Design review of a nanobody against the RelE toxin from Quinella

The target was the addiction module toxin RelE from an unclassified Quinella, possibly a single domain of it, with this sequence: MQIIPTKKFNDDVEFYIRKKKFLKIHADIKTVTDELEKGNFVGDRLEGLDLPENTAAYKVLVANSSANVGKSHGFRLIYYLAIADEIYLLAIYSKKDDIRVVSDKRIEQLIEILLRPEEE

The starting binder was a 122-residue nanobody (VHH): QVQLQESGGGSVQAGGSLKLSCAASGRSLDTYDMGWFRQAPGQDREFVATILWFGSTYYADSVKGRFTISRDNAKNTGYLQMNSLKPEDTAVYYCAAADGGNLRRPRRAQYWGQGTQVTVSS

In silico complex, binder last:
């Protein structure tokens, strides 16, 4: 399995590092990516999304070690299992940041951007 | 703006080892992936290795088991340990960085170093 972080995901992480000072977020994320690299698709499959056949989106609960909170009050990490053994990290948000919660519509938009042909 | 500067290149006999460094300046690369590419004369630039900002690593098949990519975010620096070098490893090695996307393709790199020559003799 190949993990591919998106710019949106990296912008989210930078916000939490720079603005919220969650300096351990890289280790928290690694708890998820280690499982994904083994082929263990942790978290809950998101149902009702308009996605290509044989693909899926997931939401996984992640501890926030910097804030000393467990998975239920920590981060939500959204990832997309594409064809060809590629896993795209789409977004991450803290449960305590209601305004940063990523909607199903936004998830579909993020995936649509990934599926656009590359320009030369 | 990010500036990347490679170092550690040189000449070595087959079977030898070299360690390349890629120092970044201008900004922290905390959420950037770092990678190494190489280009032999008359060839296209080819992927060697990528390390994601959270530590996951990926290698070209031709270097797996011989090369190890690493990074030190506190020093804003990436490394490529090259062991069991072969004459076919002779190339200019380029450091690259990207903020997302698949940093296995030269087109995906946002920043490039100037390159460091590695020469492996028989």
């Amino acid at each position: 399995m190949q993990i591919i972080p998106t710019k949106k995901f990296n912008d989210d992480v930078e916000f939490y590092i720079r603005k919220k000072k969650f300096l351990k977020i890289h280790a928290d994320i690694k708890t998820v990516t280690d499982e994904l690299e083994k082929g263990n698709f942790v978290g809950d499959r998101l149902e009702g999304l308009d996605l290509p056949e044989n693909t899926a989106a997931y939401k996984v609960l992640v501890a926030n070690s910097s804030a000393n909170v467990g998975k239920s009050h920590g981060f939500r990490l959204i990832y997309y299992l594409a064809i060809a053994d590629e896993i795209y990290l789409l977004a991450i948000y803290s449960k305590k940041d209601d305004i940063r919660v990523v909607s199903d519509k936004r998830i579909e938009q993020l995936i649509e951007i990934l599926l656009r042909p590359e320009e030369e | 703006q990010v500036q990347l500067q490679e170092s550690g290149g040189g000449s070595v006999q087959a079977g030898g080892s070299l360690k390349l460094s890629c120092a970044a300046s201008g900004r922290s690369l905390d959420t950037y992936d770092m990678g190494w590419f190489r280009q032999a004369p008359g060839q296209d630039r080819e992927f060697v290795a990528t390390i994601l900002w959270f530590g996951s690593t990926y290698y070209a098949d031709s270097v797996k088991g011989r090369f190890t990519i690493s990074r030190d975010n506190a020093k804003n620096t990436g490394y490529l340990q090259m062991n069991s070098l072969k004459p076919e490893d002779t190339a200019v090695y380029y450091c690259a960085a990207a903020d997302g996307g698949n940093l296995r393709r030269p087109r995906r790199a946002q920043y490039w170093g100037q390159g460091t020559q590695v020469t492996v003799s028989s």

Residues are numbered sequentially along each chain, not by an antibody scheme. All structures and outcomes here were computed from models of the interface, and none was measured.

The site combined the target's N-terminal strand (Gln2 to Pro5), a helix running from Lys7 to Ile17, and a further helical stretch bearing His26, Ile29, Thr33 and Glu37. Glu86 and Leu89 contributed from strand positions, and Glu118 from the C-terminal tail. In the starting model, the binder's CDR1 lay against target Asn10 and Glu14. CDR2 covered a largely hydrophobic patch that included Ile3, Pro5, Phe9 and Ile29, while CDR3 ran along the N-terminal strand and also reached Lys7 and Glu118. Each step made one mutation in the parent, meaning the best design up to that point.

Step 1. When it came to R27Q, predicted binding to the target got better. Binder Arg27, in CDR1, had formed a salt bridge with target Glu14, whereas Gln27 made no steady contact with the target. The contacts alone did not explain the gain. An exposed salt bridge may be worth little once the cost of desolvating and ordering a long side chain is paid. R27Q was carried forward into the new parent.

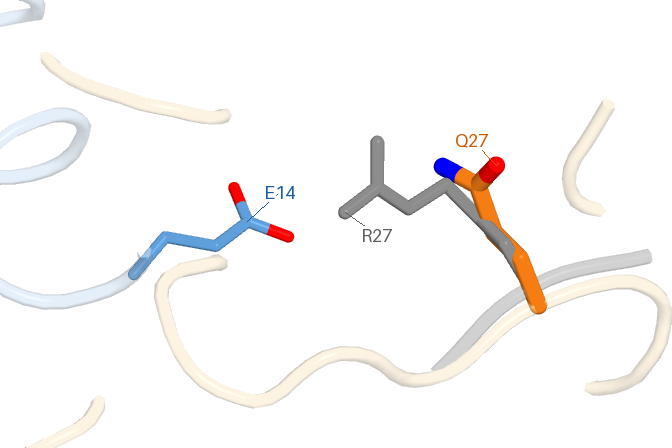
R27Q near target Glu14, with the old side chain in gray, the new one in orange and target residues in blue. Only one of the repeated predictions is pictured each time, with dashes for its possible hydrogen bonds; a bond that most other predictions lack is treated as absent in the text.

Step 2. When R107Y was introduced, the modelled complex was far weaker. Binder Arg107, in CDR3, formed a salt bridge with target Glu118 in the parent. Tyr107 hydrogen-bonded to the same glutamate and packed against it, so contact was preserved and the size of the loss was not obvious from the structure. One possibility was that a bulky, rigid ring suited this acidic tail poorly. Arg107 stayed.

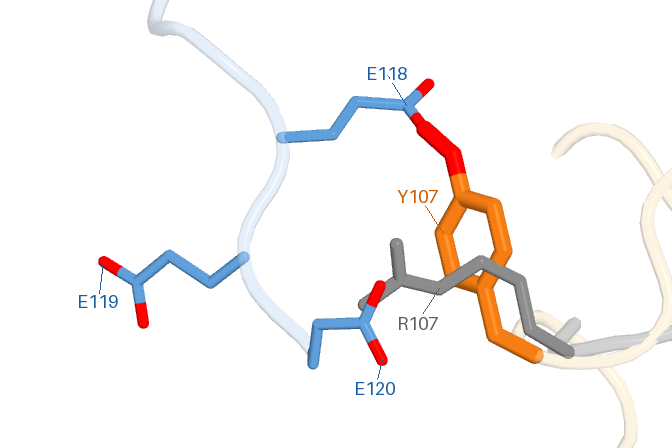
R107Y beside target Glu118, Glu119 and Glu120.

Step 3. The computed binding call for Y58L was a large loss. Binder Tyr58, in CDR2, had packed against target Gln2 and Ile3 and hydrogen-bonded to both the Ile3 backbone and Glu37. With leucine there, the binder could not be placed on the target with confidence. Leucine has neither a flat ring nor a hydroxyl, and so presumably could not bridge the strand and the helix as tyrosine had. The mutation was dropped.

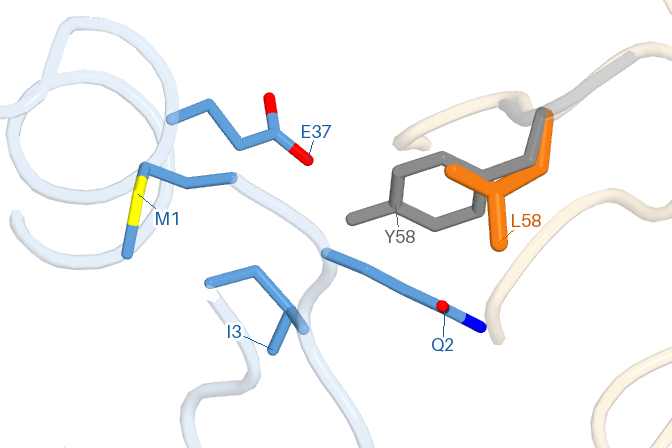
Y58L laid onto the parent's pose, with target Met1, Gln2, Ile3 and Glu37.

Step 4. For the binder carrying R104L, predicted association was strongly disfavored relative to the parent. Binder Arg104, in CDR3, had only rested against target Gln2, yet the leucine variant gave no reliable bound structure. So modest a contact hardly accounted for the result. The arginine's reach or charge may have mattered, or it may have supported the shape of the loop. Arg104 was retained.

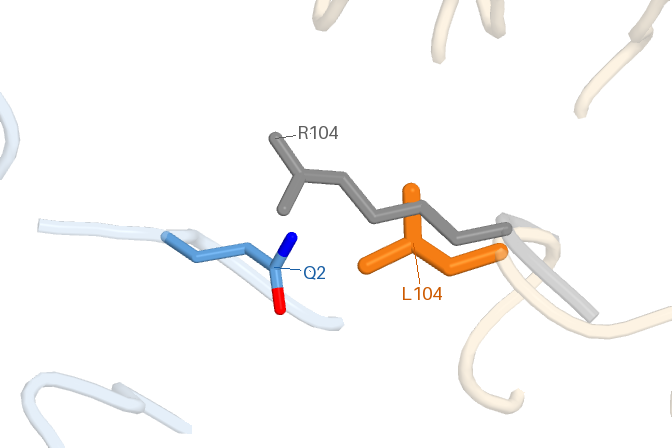
R104L next to target Gln2.

Step 5. In the modelled complex, L52V was roughly an affinity-neutral change. Binder Leu52, in CDR2, had packed on target Ile3 and Pro5, and the shorter valine reached only Pro5. Elsewhere, binder Phe54 lost its packing on target Ile29, while binder Asn102 gained a hydrogen bond to target Glu86. These shifts may have offset one another, and the position seemed to tolerate a smaller aliphatic group. With no clear gain, the parent kept Leu52.

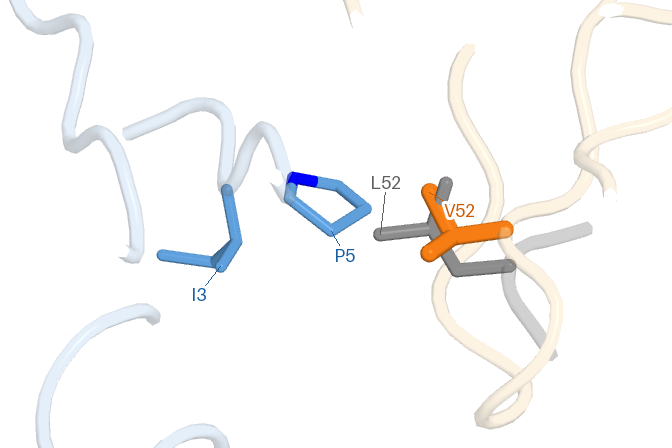
L52V against target Ile3 and Pro5.

Step 6. The model said that Y58N greatly weakened the interface. Asn58 only grazed target Gln2, and the tyrosine's packing on Ile3 and its hydrogen bonds to the Ile3 backbone and Glu37 were gone. Asparagine can donate and accept hydrogen bonds, but it was probably too short to reach these partners. Taken with step 3, this suggested that neither a small polar group nor an aliphatic one could stand in for tyrosine. The parent was unchanged.

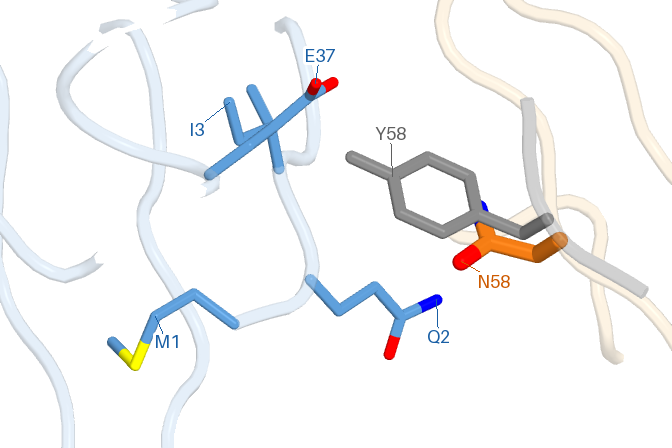
Y58N with target Met1, Gln2, Ile3 and Glu37.

Step 7. With G101Y, predicted binding got much worse. Binder Gly101, in CDR3, had made a backbone-to-backbone hydrogen bond with target Pro5, and the tyrosine variant settled into no dependable pose. Such a bond requires the two main chains to approach closely. A large ring could have obstructed that approach, or the loop may have needed backbone angles that glycine adopts most easily. Gly101 stayed.

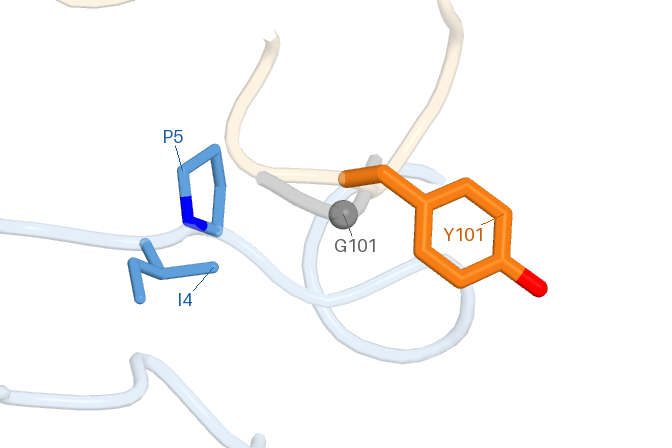
G101Y laid onto the parent's pose, with target Ile4 and Pro5.

Step 8. When G101Q was introduced, the computed complex was again far weaker than the parent's. The binding geometry became uncertain, so the backbone bond from binder position 101 to target Pro5 could no longer be established. Glutamine is slimmer and more flexible than tyrosine, which made it less likely that the ring alone had been the problem. The simpler inference was that this position depended on glycine's small size or backbone freedom. The mutation was not kept.

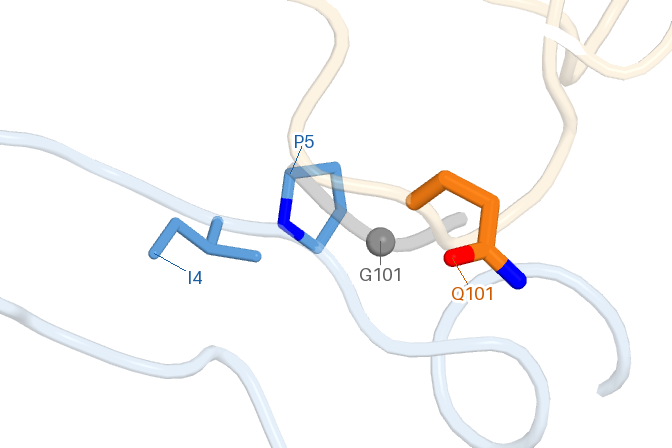
G101Q beside target Ile4 and Pro5.

Step 9. The predicted binding call for G100W was a heavy loss. Binder Gly100, also in CDR3, had lightly brushed target Pro5, Thr6, Lys7 and Asn10. With tryptophan in its place, the model found no convincing arrangement of the complex. Light contact evidently did not guarantee spare room: the glycine lay close to the turn from strand into helix, where an indole would plausibly have pushed the loop away. Gly100 was retained.

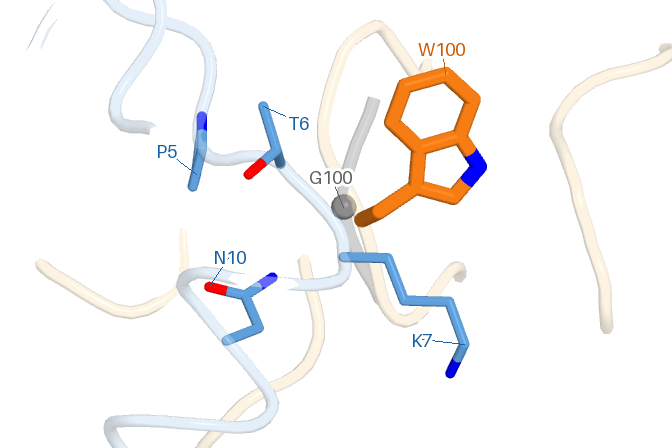
G100W among target Pro5, Thr6, Lys7 and Asn10.

Step 10. For the binder carrying R107N, modelled association was favored over the parent. The salt bridge from binder Arg107 to target Glu118 gave way to a hydrogen bond from Asn107 to the same residue. Tyrosine had also traded the charge for a hydrogen bond in step 2, with the opposite result, so that trade could not explain both outcomes. A compact amide may have fitted beside the tail more easily than either larger side chain. R107N joined R27Q in the parent.

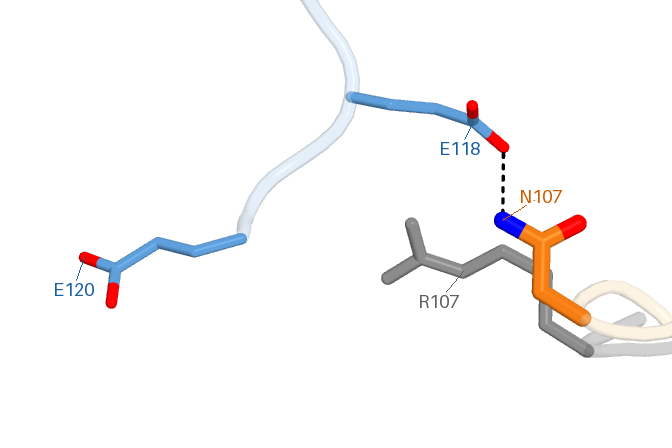
R107N near target Glu118 and Glu120.

Step 11. F54P was predicted to be a strongly affinity-reducing change. Binder Phe54, in CDR2, had packed against target Ile3, Pro5, Ile29, Thr33 and Leu89, filling a hydrophobic patch between strands and helix. The proline variant could not be docked with any certainty. Proline removes the aromatic ring, restricts the backbone and lacks an amide hydrogen, so lost packing and a distorted loop were both plausible causes. Phe54 stayed.

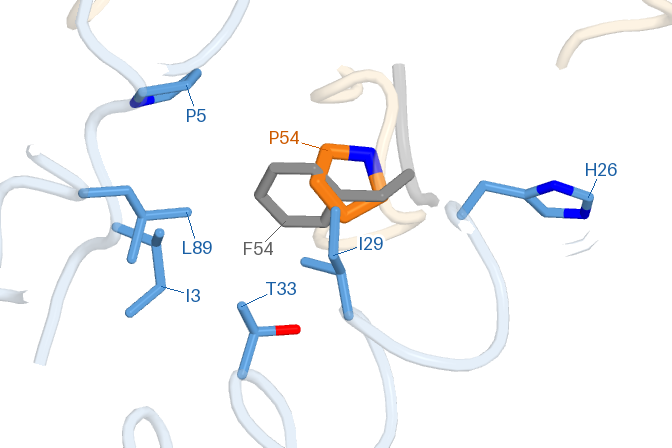
F54P laid onto the parent's pose, with target Ile3, Pro5, His26, Ile29, Thr33 and Leu89.

Step 12. The model said that W53S weakened the interface. Binder Trp53, in CDR2, had packed on target Phe9, Asn10, Val13, His26 and Ile29 and hydrogen-bonded to Asn10. Ser53 made only glancing contact with Asn10 and His26. Binder Thr31 also lost its packing on target Asn10 and its hydrogen bond to Glu14, and binder Asp99 no longer packed on target Lys7. A new backbone hydrogen bond between binder Asp30 and target His26 apparently did not compensate for leaving the groove between the helices underfilled. The parent kept Trp53.

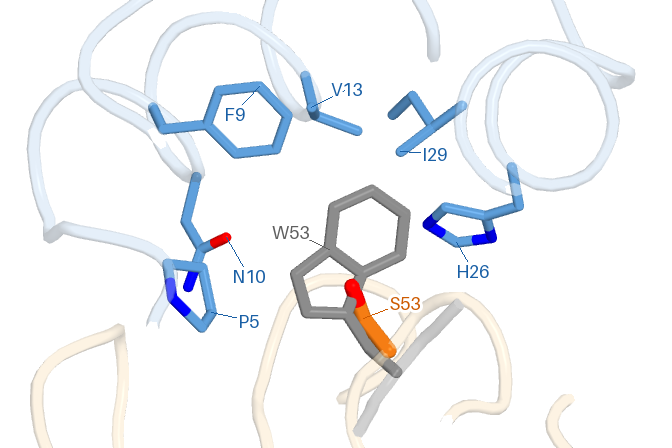
W53S with target Pro5, Phe9, Asn10, Val13, His26 and Ile29.

Step 13. When it came to N102T, computed binding got far worse. Binder Asn102, in CDR3, had packed on target Ile4, and the threonine variant yielded no trustworthy pose. That contact did little to explain so large an effect. Threonine is similar in size but branches next to the backbone, which may have disturbed the loop immediately after Gly100 and Gly101. Asn102 was retained.

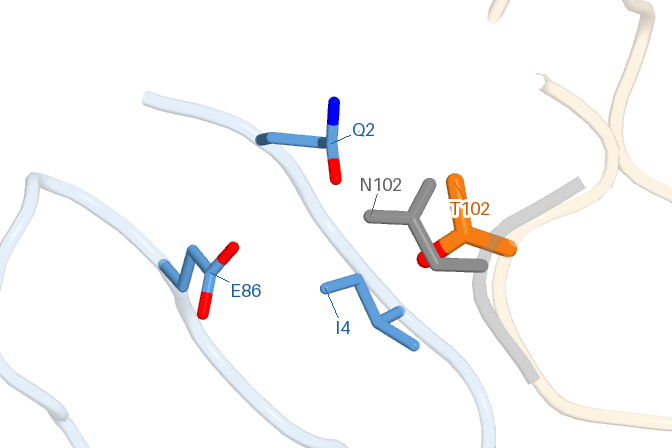
N102T near target Gln2, Ile4 and Glu86.

Step 14. When Y58F was introduced, the predicted complex was much weaker. In this parent, binder Tyr58 packed on target Gln2 and hydrogen-bonded to the Ile3 backbone and Glu37. Phenylalanine preserved the ring and removed only the hydroxyl, yet no bound pose was well supported. Together with the leucine and asparagine results, this implied that the position needed a hydrogen-bonding group held at the reach of a tyrosine ring. Tyr58 stayed.

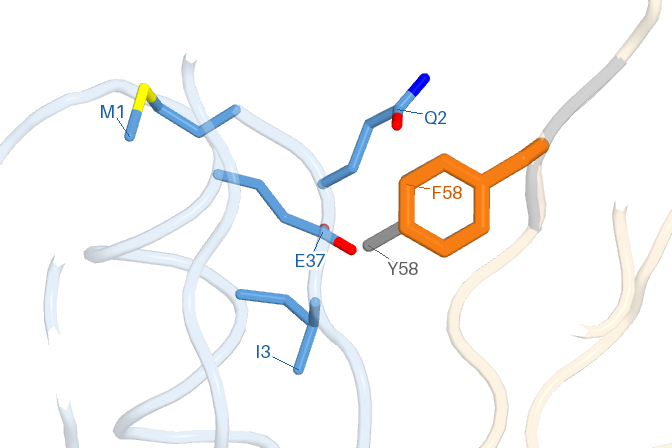
Y58F laid onto the parent's pose, with target Met1, Gln2, Ile3 and Glu37.

Step 15. The computed binding call for W53Y was a gain. Like the tryptophan, binder Tyr53 packed on target Asn10 and His26 and hydrogen-bonded to Asn10. It gave up Phe9, Val13 and Ile29 but picked up Pro5. Binder Asp30 gained a backbone hydrogen bond to target His26, and binder Thr31 lost its packing on Asn10 and its bond to Glu14. Those CDR1 shifts had also accompanied serine, so they could not explain the gain by themselves. More likely, the smaller ring let the loops resettle while preserving packing and a hydrogen bond that serine lacked. W53Y was carried forward.

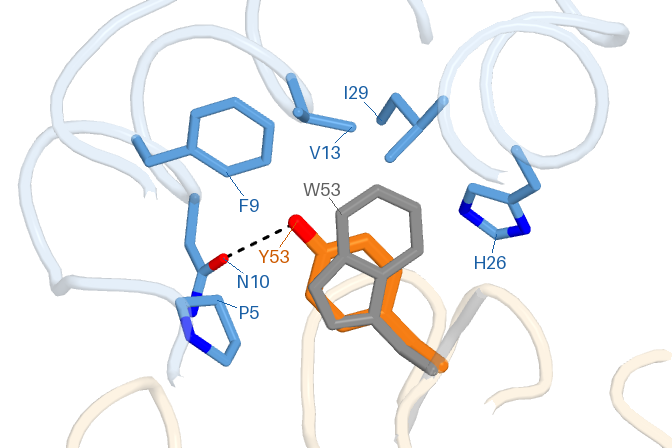
W53Y with target Pro5, Phe9, Asn10, Val13, His26 and Ile29.

Step 16. For the binder carrying R104E, predicted association was heavily disfavored relative to the parent. Binder Arg104 had again rested on target Gln2, and with glutamate the placement of the binder became unreliable. Charge reversal could be costly against this acidic site, but neutral leucine had also fared badly, so repulsion could not be the whole explanation. Both results pointed to something arginine supplied that its visible contact did not reveal. The mutation was dropped.

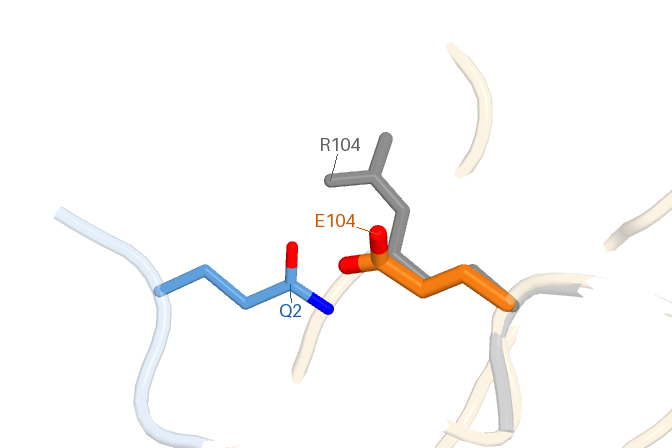
R104E laid onto the parent's pose, with target Gln2.

The best design overall was R27Q/W53Y/R107N. It had a confidently modelled interface and was predicted to bind far better than the starting nanobody. Its sequence was: QVQLQESGGGSVQAGGSLKLSCAASGQSLDTYDMGWFRQAPGQDREFVATILYFGSTYYADSVKGRFTISRDNAKNTGYLQMNSLKPEDTAVYYCAAADGGNLRRPNRAQYWGQGTQVTVSS

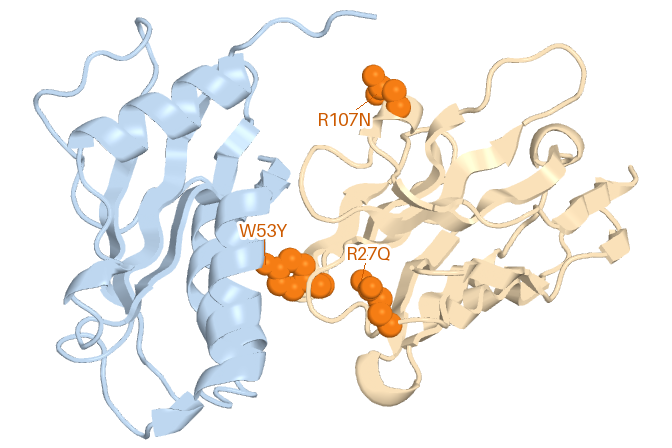
The whole final complex, with the target in pale blue, the binder in pale orange and the side chains that differ from the start as orange spheres.

The predictions favored a binder anchored by aromatic residues in CDR2. Tyr58 needed its hydroxyl, within reach of the target's Ile3 backbone and Glu37. Phe54 covered the hydrophobic patch around target Ile3, Pro5, Ile29 and Leu89, and proline was a poor replacement. Position 53 did best with a moderately sized ring able to hydrogen-bond to target Asn10, with tyrosine ahead of tryptophan and serine behind it. Position 52 accepted either leucine or valine.

In CDR3, the models favored keeping Gly100, Gly101, Asn102 and Arg104 along the target's N-terminal strand. They argued against adding bulk at the glycines, or treating a lightly contacting residue as free to change. Salt bridges were not uniformly valuable. Binder Asp99 still paired with target Lys7 in the final model, and binder Arg105 and Arg108 with target Glu118, though none of these was mutated. At binder positions 27 and 107, however, the predictions preferred a neutral amide to arginine, and at 107 they strongly disfavored tyrosine.